# Shaping a minibinder against a Rhodobacterales UPF0102 protein

The target was DCX13_03545, a UPF0102 protein from Rhodobacterales, or possibly one domain of it.

Target sequence: MALCEGKGGARVRAERQHRGRAAMLAGKAAEETVERAYRRGGATLRARRWRGESGEIDLVMQGGDGLYFVEVKAAANFERAAASLMPSQMRRIVLAAQEYVGGEPDGALTPMRFDLAMVNGRGEMQVLENAFGEF

The site spanned helical and loop residues from F78 to R91, strand residues including L116, M118, Q126 and L128, and a loop running through N130 and E134. The binder was a three-helix minibinder of 65 residues.

Starting binder: MTPSEKYREKGRKLLEKFKEKHPDEFTDEEYEEIYKGFGVLYAYLYDKFGPEKAVKAVLEYAKRR

The two are predicted to dock like this:
Amino acid sequence: MALCEGKGGARVRAERQHRGRAAMLAGKAAEETVERAYRRGGATLRARRWRGESGEIDLVMQGGDGLYFVEVKAAANFERAAASLMPSQMRRIVLAAQEYVGGEPDGALTPMRFDLAMVNGRGEMQVLENAFGEF
Amino acid sequence: MTPSEKYREKGRKLLEKFKEKHPDEFTDEEYEEIYKGFGVLYAYLYDKFGPEKAVKAVLEYAKRR
């Protein structure tokens, strides 16, 4: 049974709500796609959408060589995804990662990597390892 | 050299070239901050989408710092 309601005006509002919900669901699907790819590569999940005082980290993955702090950007294409990463966001992620490692056995000595994972409109993924943060 | 190390090295070189042509656009400290935050991405965009799109992206990044 179709849940389409109303006449012209209600239909336009429902279409806008549908597009907004679809964009939100695509963002969540992108994060799930990225997580699966990291797991396929041998990493294990430590946290999803981890919140520190300084910011939020989309994924924290445990790799063989340290912790991977992953920012996920979903966009129509990889150019837009890469260009959407904001400096303030990078700073907050780095600070949040420093908070996160305070709970690790090695503390501030924990090896950290900051990755950008990009997902395009077709669900294809490209990862730039060590894309930002301190070098 | 790993792929990220190659992009990091290239990003440094490309940003140094930009700085030589536009020394007054940013301070030395600002250029170093841009390199640390966007150097890898600048090289990625340069390789994949060309210098014009890469320059546009780094200027937008710097504007929003």

All structures and binding changes here were computed by modelling each variant, and none was measured. Each candidate was made from, and compared with, the best design so far, called the parent. Every swap was in the binder.

## V40Y

Applied to the parent, V40Y strongly disfavored predicted binding. In helix 2, valine had rested against the target's A131, whereas the tyrosine candidate had no reliable placement. The ring was probably too bulky for this spot.

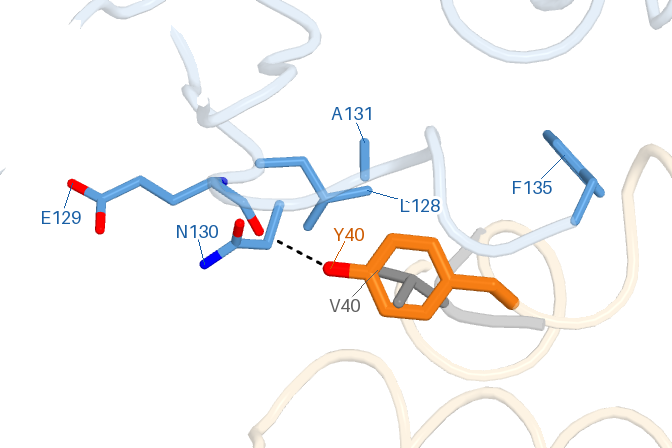
V40Y near target L128, A131 and F135, with the old side chain gray, the new one orange and target residues blue. Dashes in these pictures mark polar contacts in a single prediction; the text follows the consensus of the predictions, so the two can differ.

## L41Q

With L41Q, predicted affinity improved. The helix 2 leucine had packed against the target's L128, while glutamine only grazed A82, M90, L116, L128 and A131. Such light contacts with nonpolar neighbors did not explain the gain. This candidate became the parent.

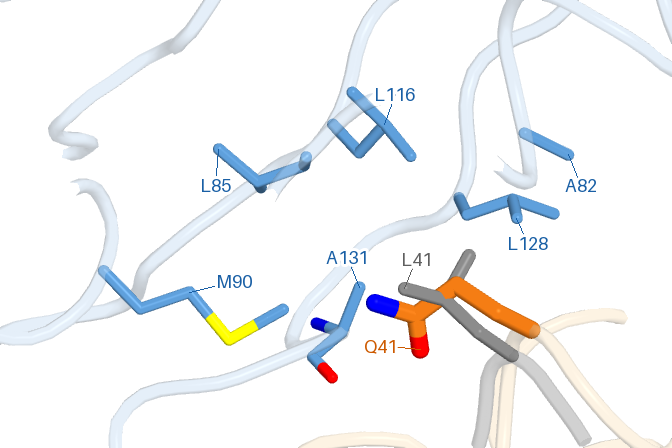
L41Q among target A82, M90, L116 and L128.

## R8Q

For the binder carrying R8Q, modelled association was heavily disfavored. From helix 1, arginine had hydrogen-bonded to the backbone of the target's N130. Glutamine can also donate hydrogen bonds, but it is shorter and uncharged, which may be why no dependable complex emerged.

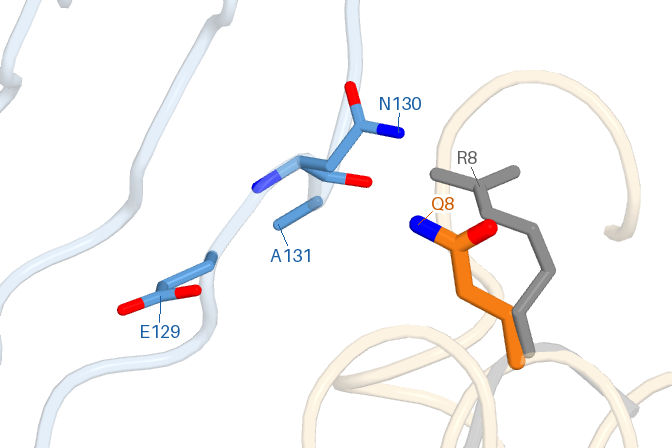
R8Q overlaid on the parent's pose, near target E129 and N130.

## R8M

The binding outlook for R8M was strongly negative in the model. Methionine is long and flexible but cannot donate arginine's hydrogen bond to the target's N130, and the docking became uncertain. Length alone seemed insufficient.

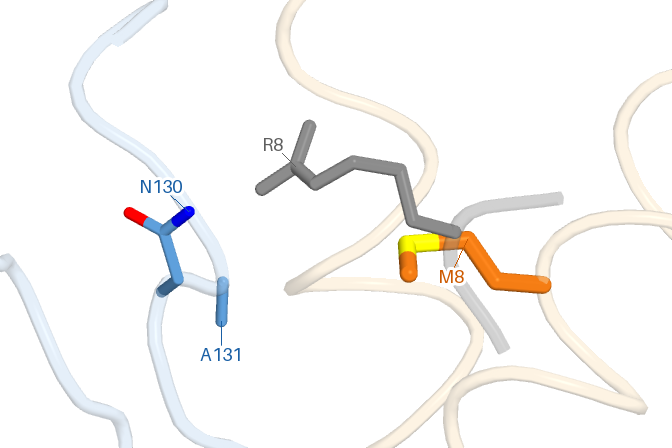
R8M overlaid on the parent's pose, near target N130 and A131.

## Y44W

In the Y44W variant, the predicted interaction was weakened. The helix 2 tyrosine had packed against the target's A82, M118, Q126 and L128 and hydrogen-bonded to Q126. Tryptophan kept the last three neighbors and reached F78, but lost A82 and the hydrogen bond.

Elsewhere, binder F38 and Q41 settled against A82, and Q41 also against L116, while S4 lost its hydrogen bond to the E129 backbone and Y7 left L128. The larger ring apparently shifted the binder at the expense of helix 1.

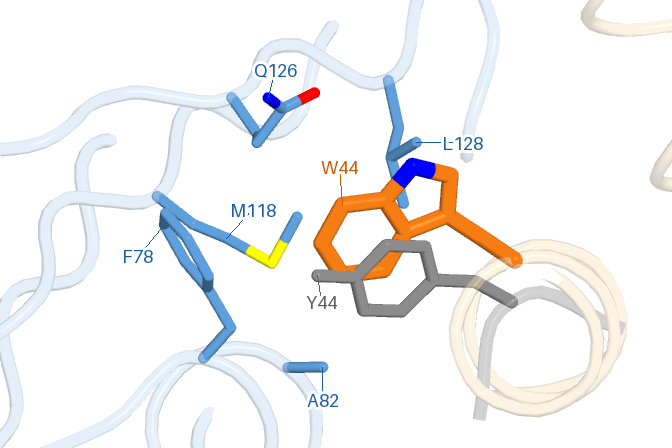
Y44W among target F78, M118, Q126 and L128.

## K36L

K36L was about neutral for predicted binding. Lysine in helix 2 had lain against the target's E134, and leucine touched both E134 and F135. The positive charge seemed dispensable here, but the added contact brought no clear benefit, so the parent stayed.

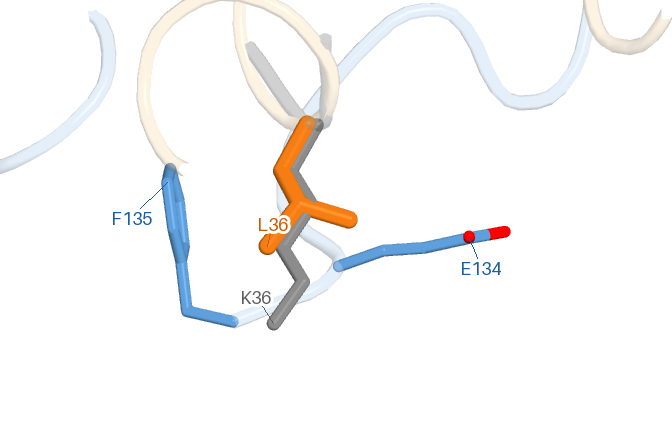
K36L beside target E134 and F135.

## F38I

With F38I, predicted affinity fell sharply. The helix 2 phenylalanine had only brushed the target's A82 and A83, yet the isoleucine candidate could not be placed reliably. So little contact hardly explained the loss, and the ring may instead have supported the binder's own fold.

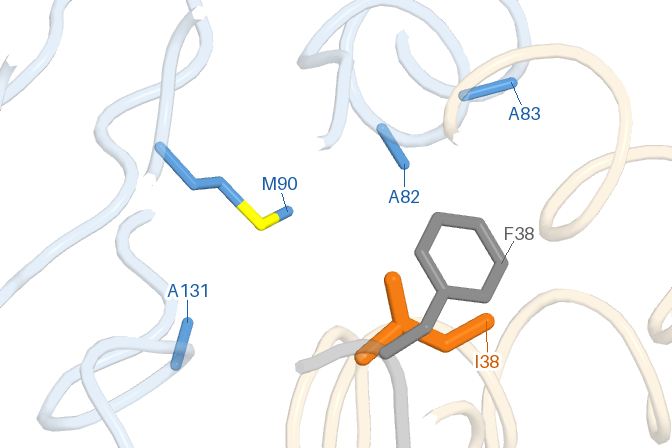
F38I overlaid on the parent's pose, near target A82 and A83.

## R64E

For the binder carrying R64E, modelled association was favored over the parent. At the end of helix 3, both arginine and glutamate packed against the target's M86 and P87. Charge reversal may have suited the surroundings, which included the target's R91, but the unchanged contacts left the cause open. The swap joined L41Q in the new parent.

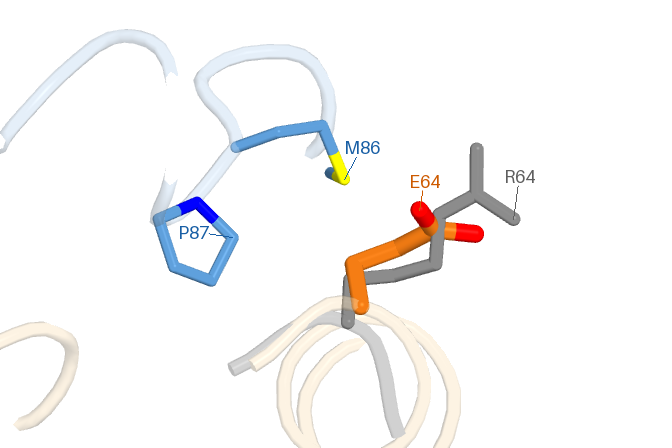
R64E beside target M86 and P87.

## F49Q and K53M

The computed outlook for F49Q with K53M was strongly negative. In helix 2, F49 had covered the target's F78 and E79, and glutamine kept only E79. In helix 3, K53 had formed a salt bridge with E79, and methionine made no lasting contact. Binder K48 moved against E79, evidently without compensating. Losing either the aromatic packing or the charge pair could have been responsible.

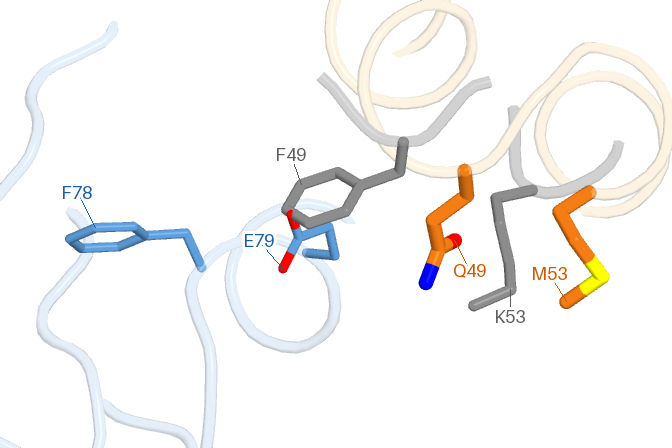
F49Q and K53M beside target F78 and E79.

## R8M in the R64E parent

In this R8M variant, the predicted interaction was greatly weakened. The parent's arginine now formed a salt bridge with the target's E134 as well as its hydrogen bond to the N130 backbone. Methionine could supply neither, and again the placement was unreliable.

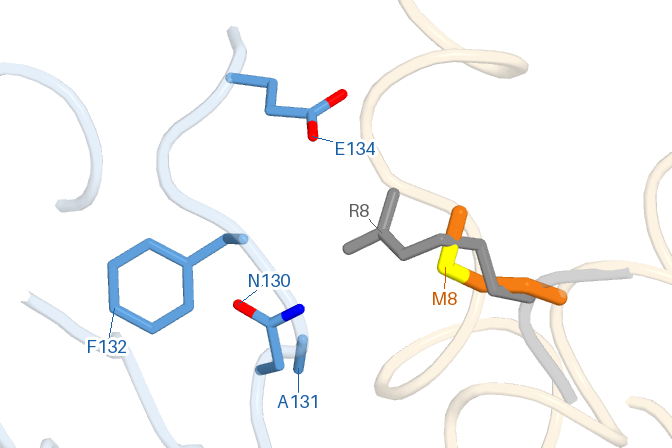
R8M overlaid on the parent's pose, near target N130 and E134.

## E33V

E33V strongly disfavored predicted binding. This helix 2 glutamate had no persistent target contact, so the interface did not explain why the candidate lacked a trustworthy pose. Valine is a poorer helix former and might have unsettled the binder itself.

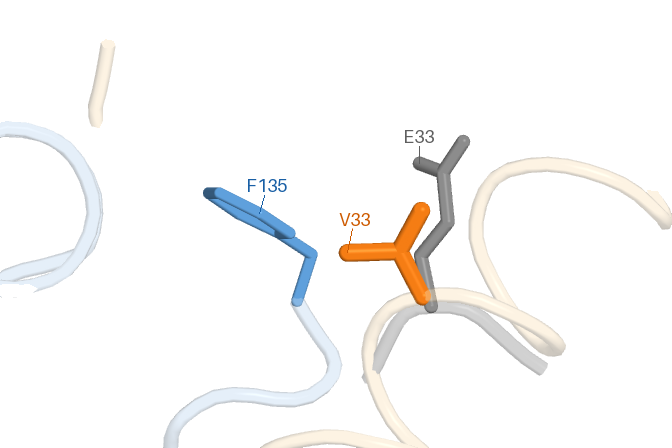
E33V overlaid on the parent's pose, near target F135.

## L45S

With L45S, predicted affinity dropped steeply. The helix 2 leucine had packed against the target's E79 and A82, and with serine the docking became doubtful. A small polar side chain probably left that helical surface poorly covered.

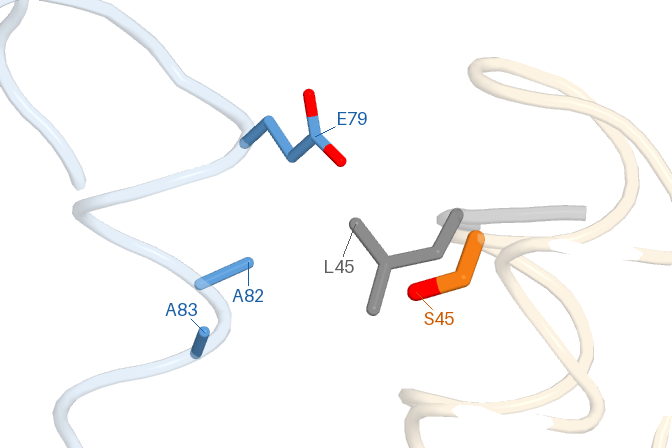
L45S beside target E79, A82 and A83.

## Y44F

For the binder carrying Y44F, modelled association was far less favorable, with no convincing pose. The swap kept the ring and removed only the hydroxyl. That pointed to the hydrogen bond with the target's Q126 as important, consistent with its loss in the tryptophan candidate.

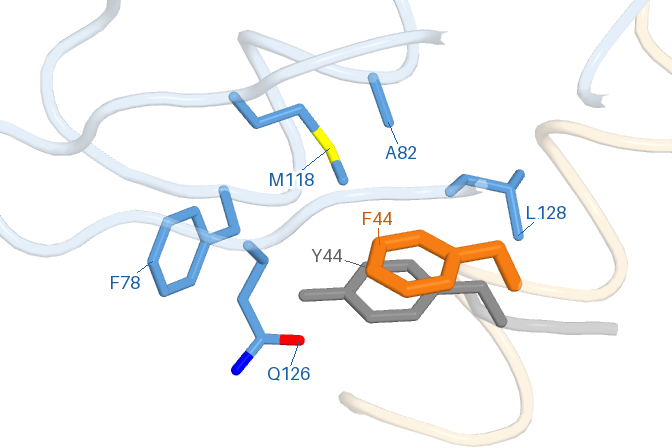
Y44F among target A82, M118, Q126 and L128.

## V40F and Y44R

The modelled outlook for V40F with Y44R was very poor, and the complex was ill-defined. Phenylalanine added bulk where valine had fitted against the target's L128 and A131, while arginine brought charge to tyrosine's largely nonpolar seat by M118 and L128. Either could have done the damage.

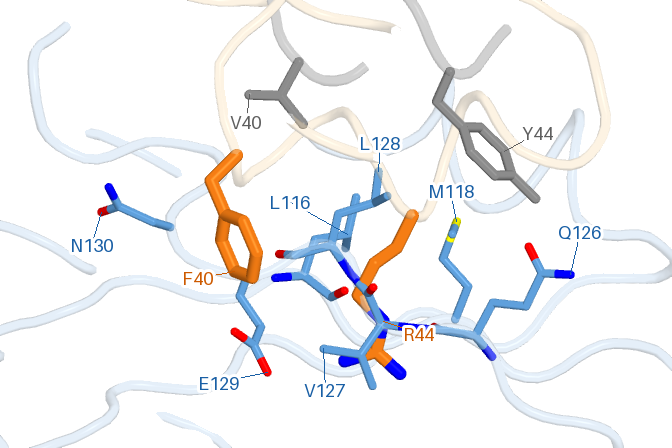
V40F and Y44R overlaid on the parent's pose, near target M118, Q126 and L128.

## Y44V and A57I

In the variant with Y44V and A57I, the predicted interaction was much weaker, and no firm pose emerged. Valine lacked tyrosine's ring and its reach to the target's Q126. Isoleucine enlarged a helix 3 alanine that had just skimmed the target's A83. Their effects could not be separated.

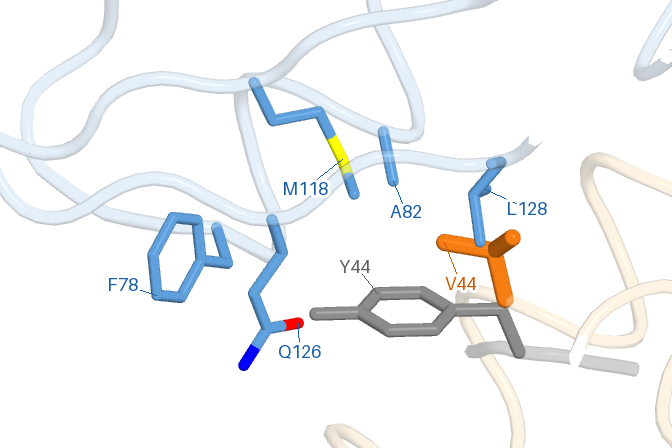
Y44V overlaid on the parent's pose, near target M118, Q126 and L128.

## Y44L

Applied alone, Y44L heavily disfavored predicted binding and left the docking unresolved. Leucine was chemically suited to the target's M118 and L128 but could not hydrogen-bond to Q126. Hydrophobicity alone again appeared inadequate.

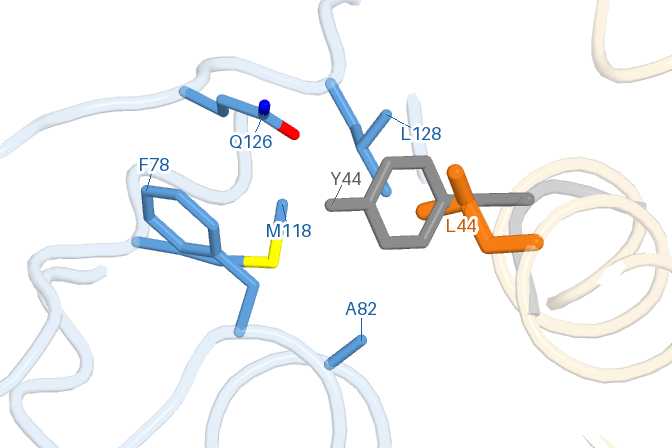
Y44L overlaid on the parent's pose, near target M118, Q126 and L128.

## F38Y and L45N

With F38Y and L45N, predicted affinity worsened greatly, and the binder had no secure placement. Tyrosine added a hydroxyl to a ring that had grazed the target's A82, and asparagine replaced the leucine lying on E79 and A82. The earlier serine result made L45N a plausible cause, though F38Y may also have contributed.

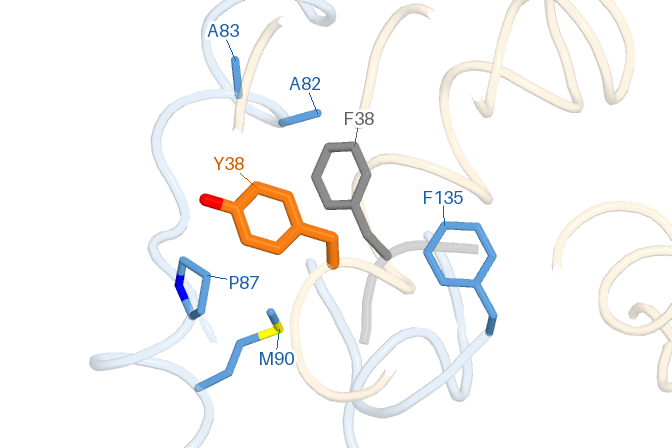
F38Y near target A82, A83 and M90.

## E52D and R65L

For the binder carrying E52D and R65L, modelled association was favored over the parent. Neither acid at position 52 in helix 3 held a steady target contact. At the C terminus, leucine packed against the target's P87 as arginine had, and binder Y61 gained contact with M86. A nonpolar residue may have suited the proline better, but neither swap was tested alone. Both were kept.

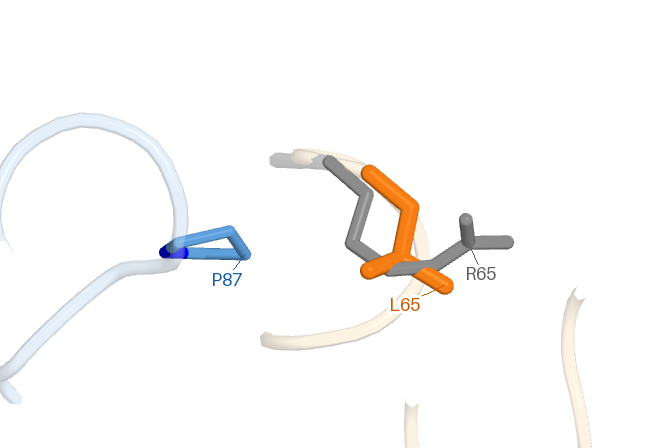
R65L beside target P87, with the old binder overlaid on the new pose.

## The resulting design

The best design carried L41Q, E52D, R64E and R65L. It was predicted to bind far better than the starting binder, with a confidently modelled interface.

Final binder: MTPSEKYREKGRKLLEKFKEKHPDEFTDEEYEEIYKGFGVQYAYLYDKFGPDKAVKAVLEYAKEL

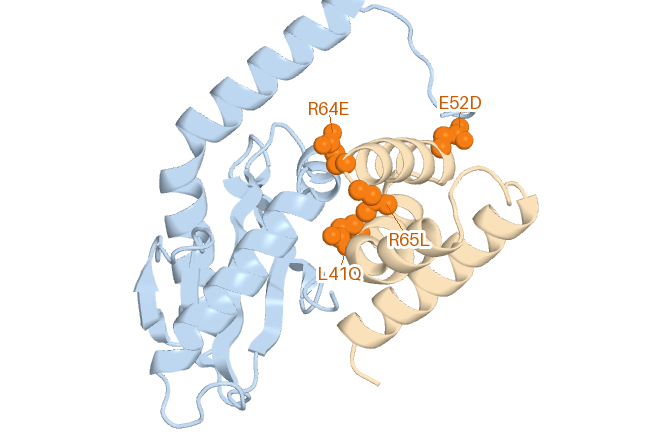
The whole final complex, with the target pale blue, the binder pale orange and the changed side chains as orange spheres.

## What this target wanted from a binder

The predictions favored tyrosine at binder position 44, with its ring on the target's A82, M118 and L128 and its hydroxyl bonded to Q126. They also favored arginine at 8, reaching the N130 backbone and E134. No replacement tried at either position held up.

Around these anchors, they favored a compact valine at 40 against L128 and A131, and a nonpolar leucine at 45 against E79 and A82. Binder F49 on F78 and K53 paired with E79 were best retained, although they were only tested together. The target's M86, P87 and M90 patch took binder Y61, with glutamate preferred to arginine at 64 and leucine accepted at 65. Glutamine was preferred to leucine at 41, and position 36 tolerated lysine or leucine.

The predictions argued against aromatic bulk at 40, small polar residues at 45, and any loss of the polar groups at 8 and 44. They also argued against treating E33 and F38 as free to change merely because these binder residues had little or no contact with the target.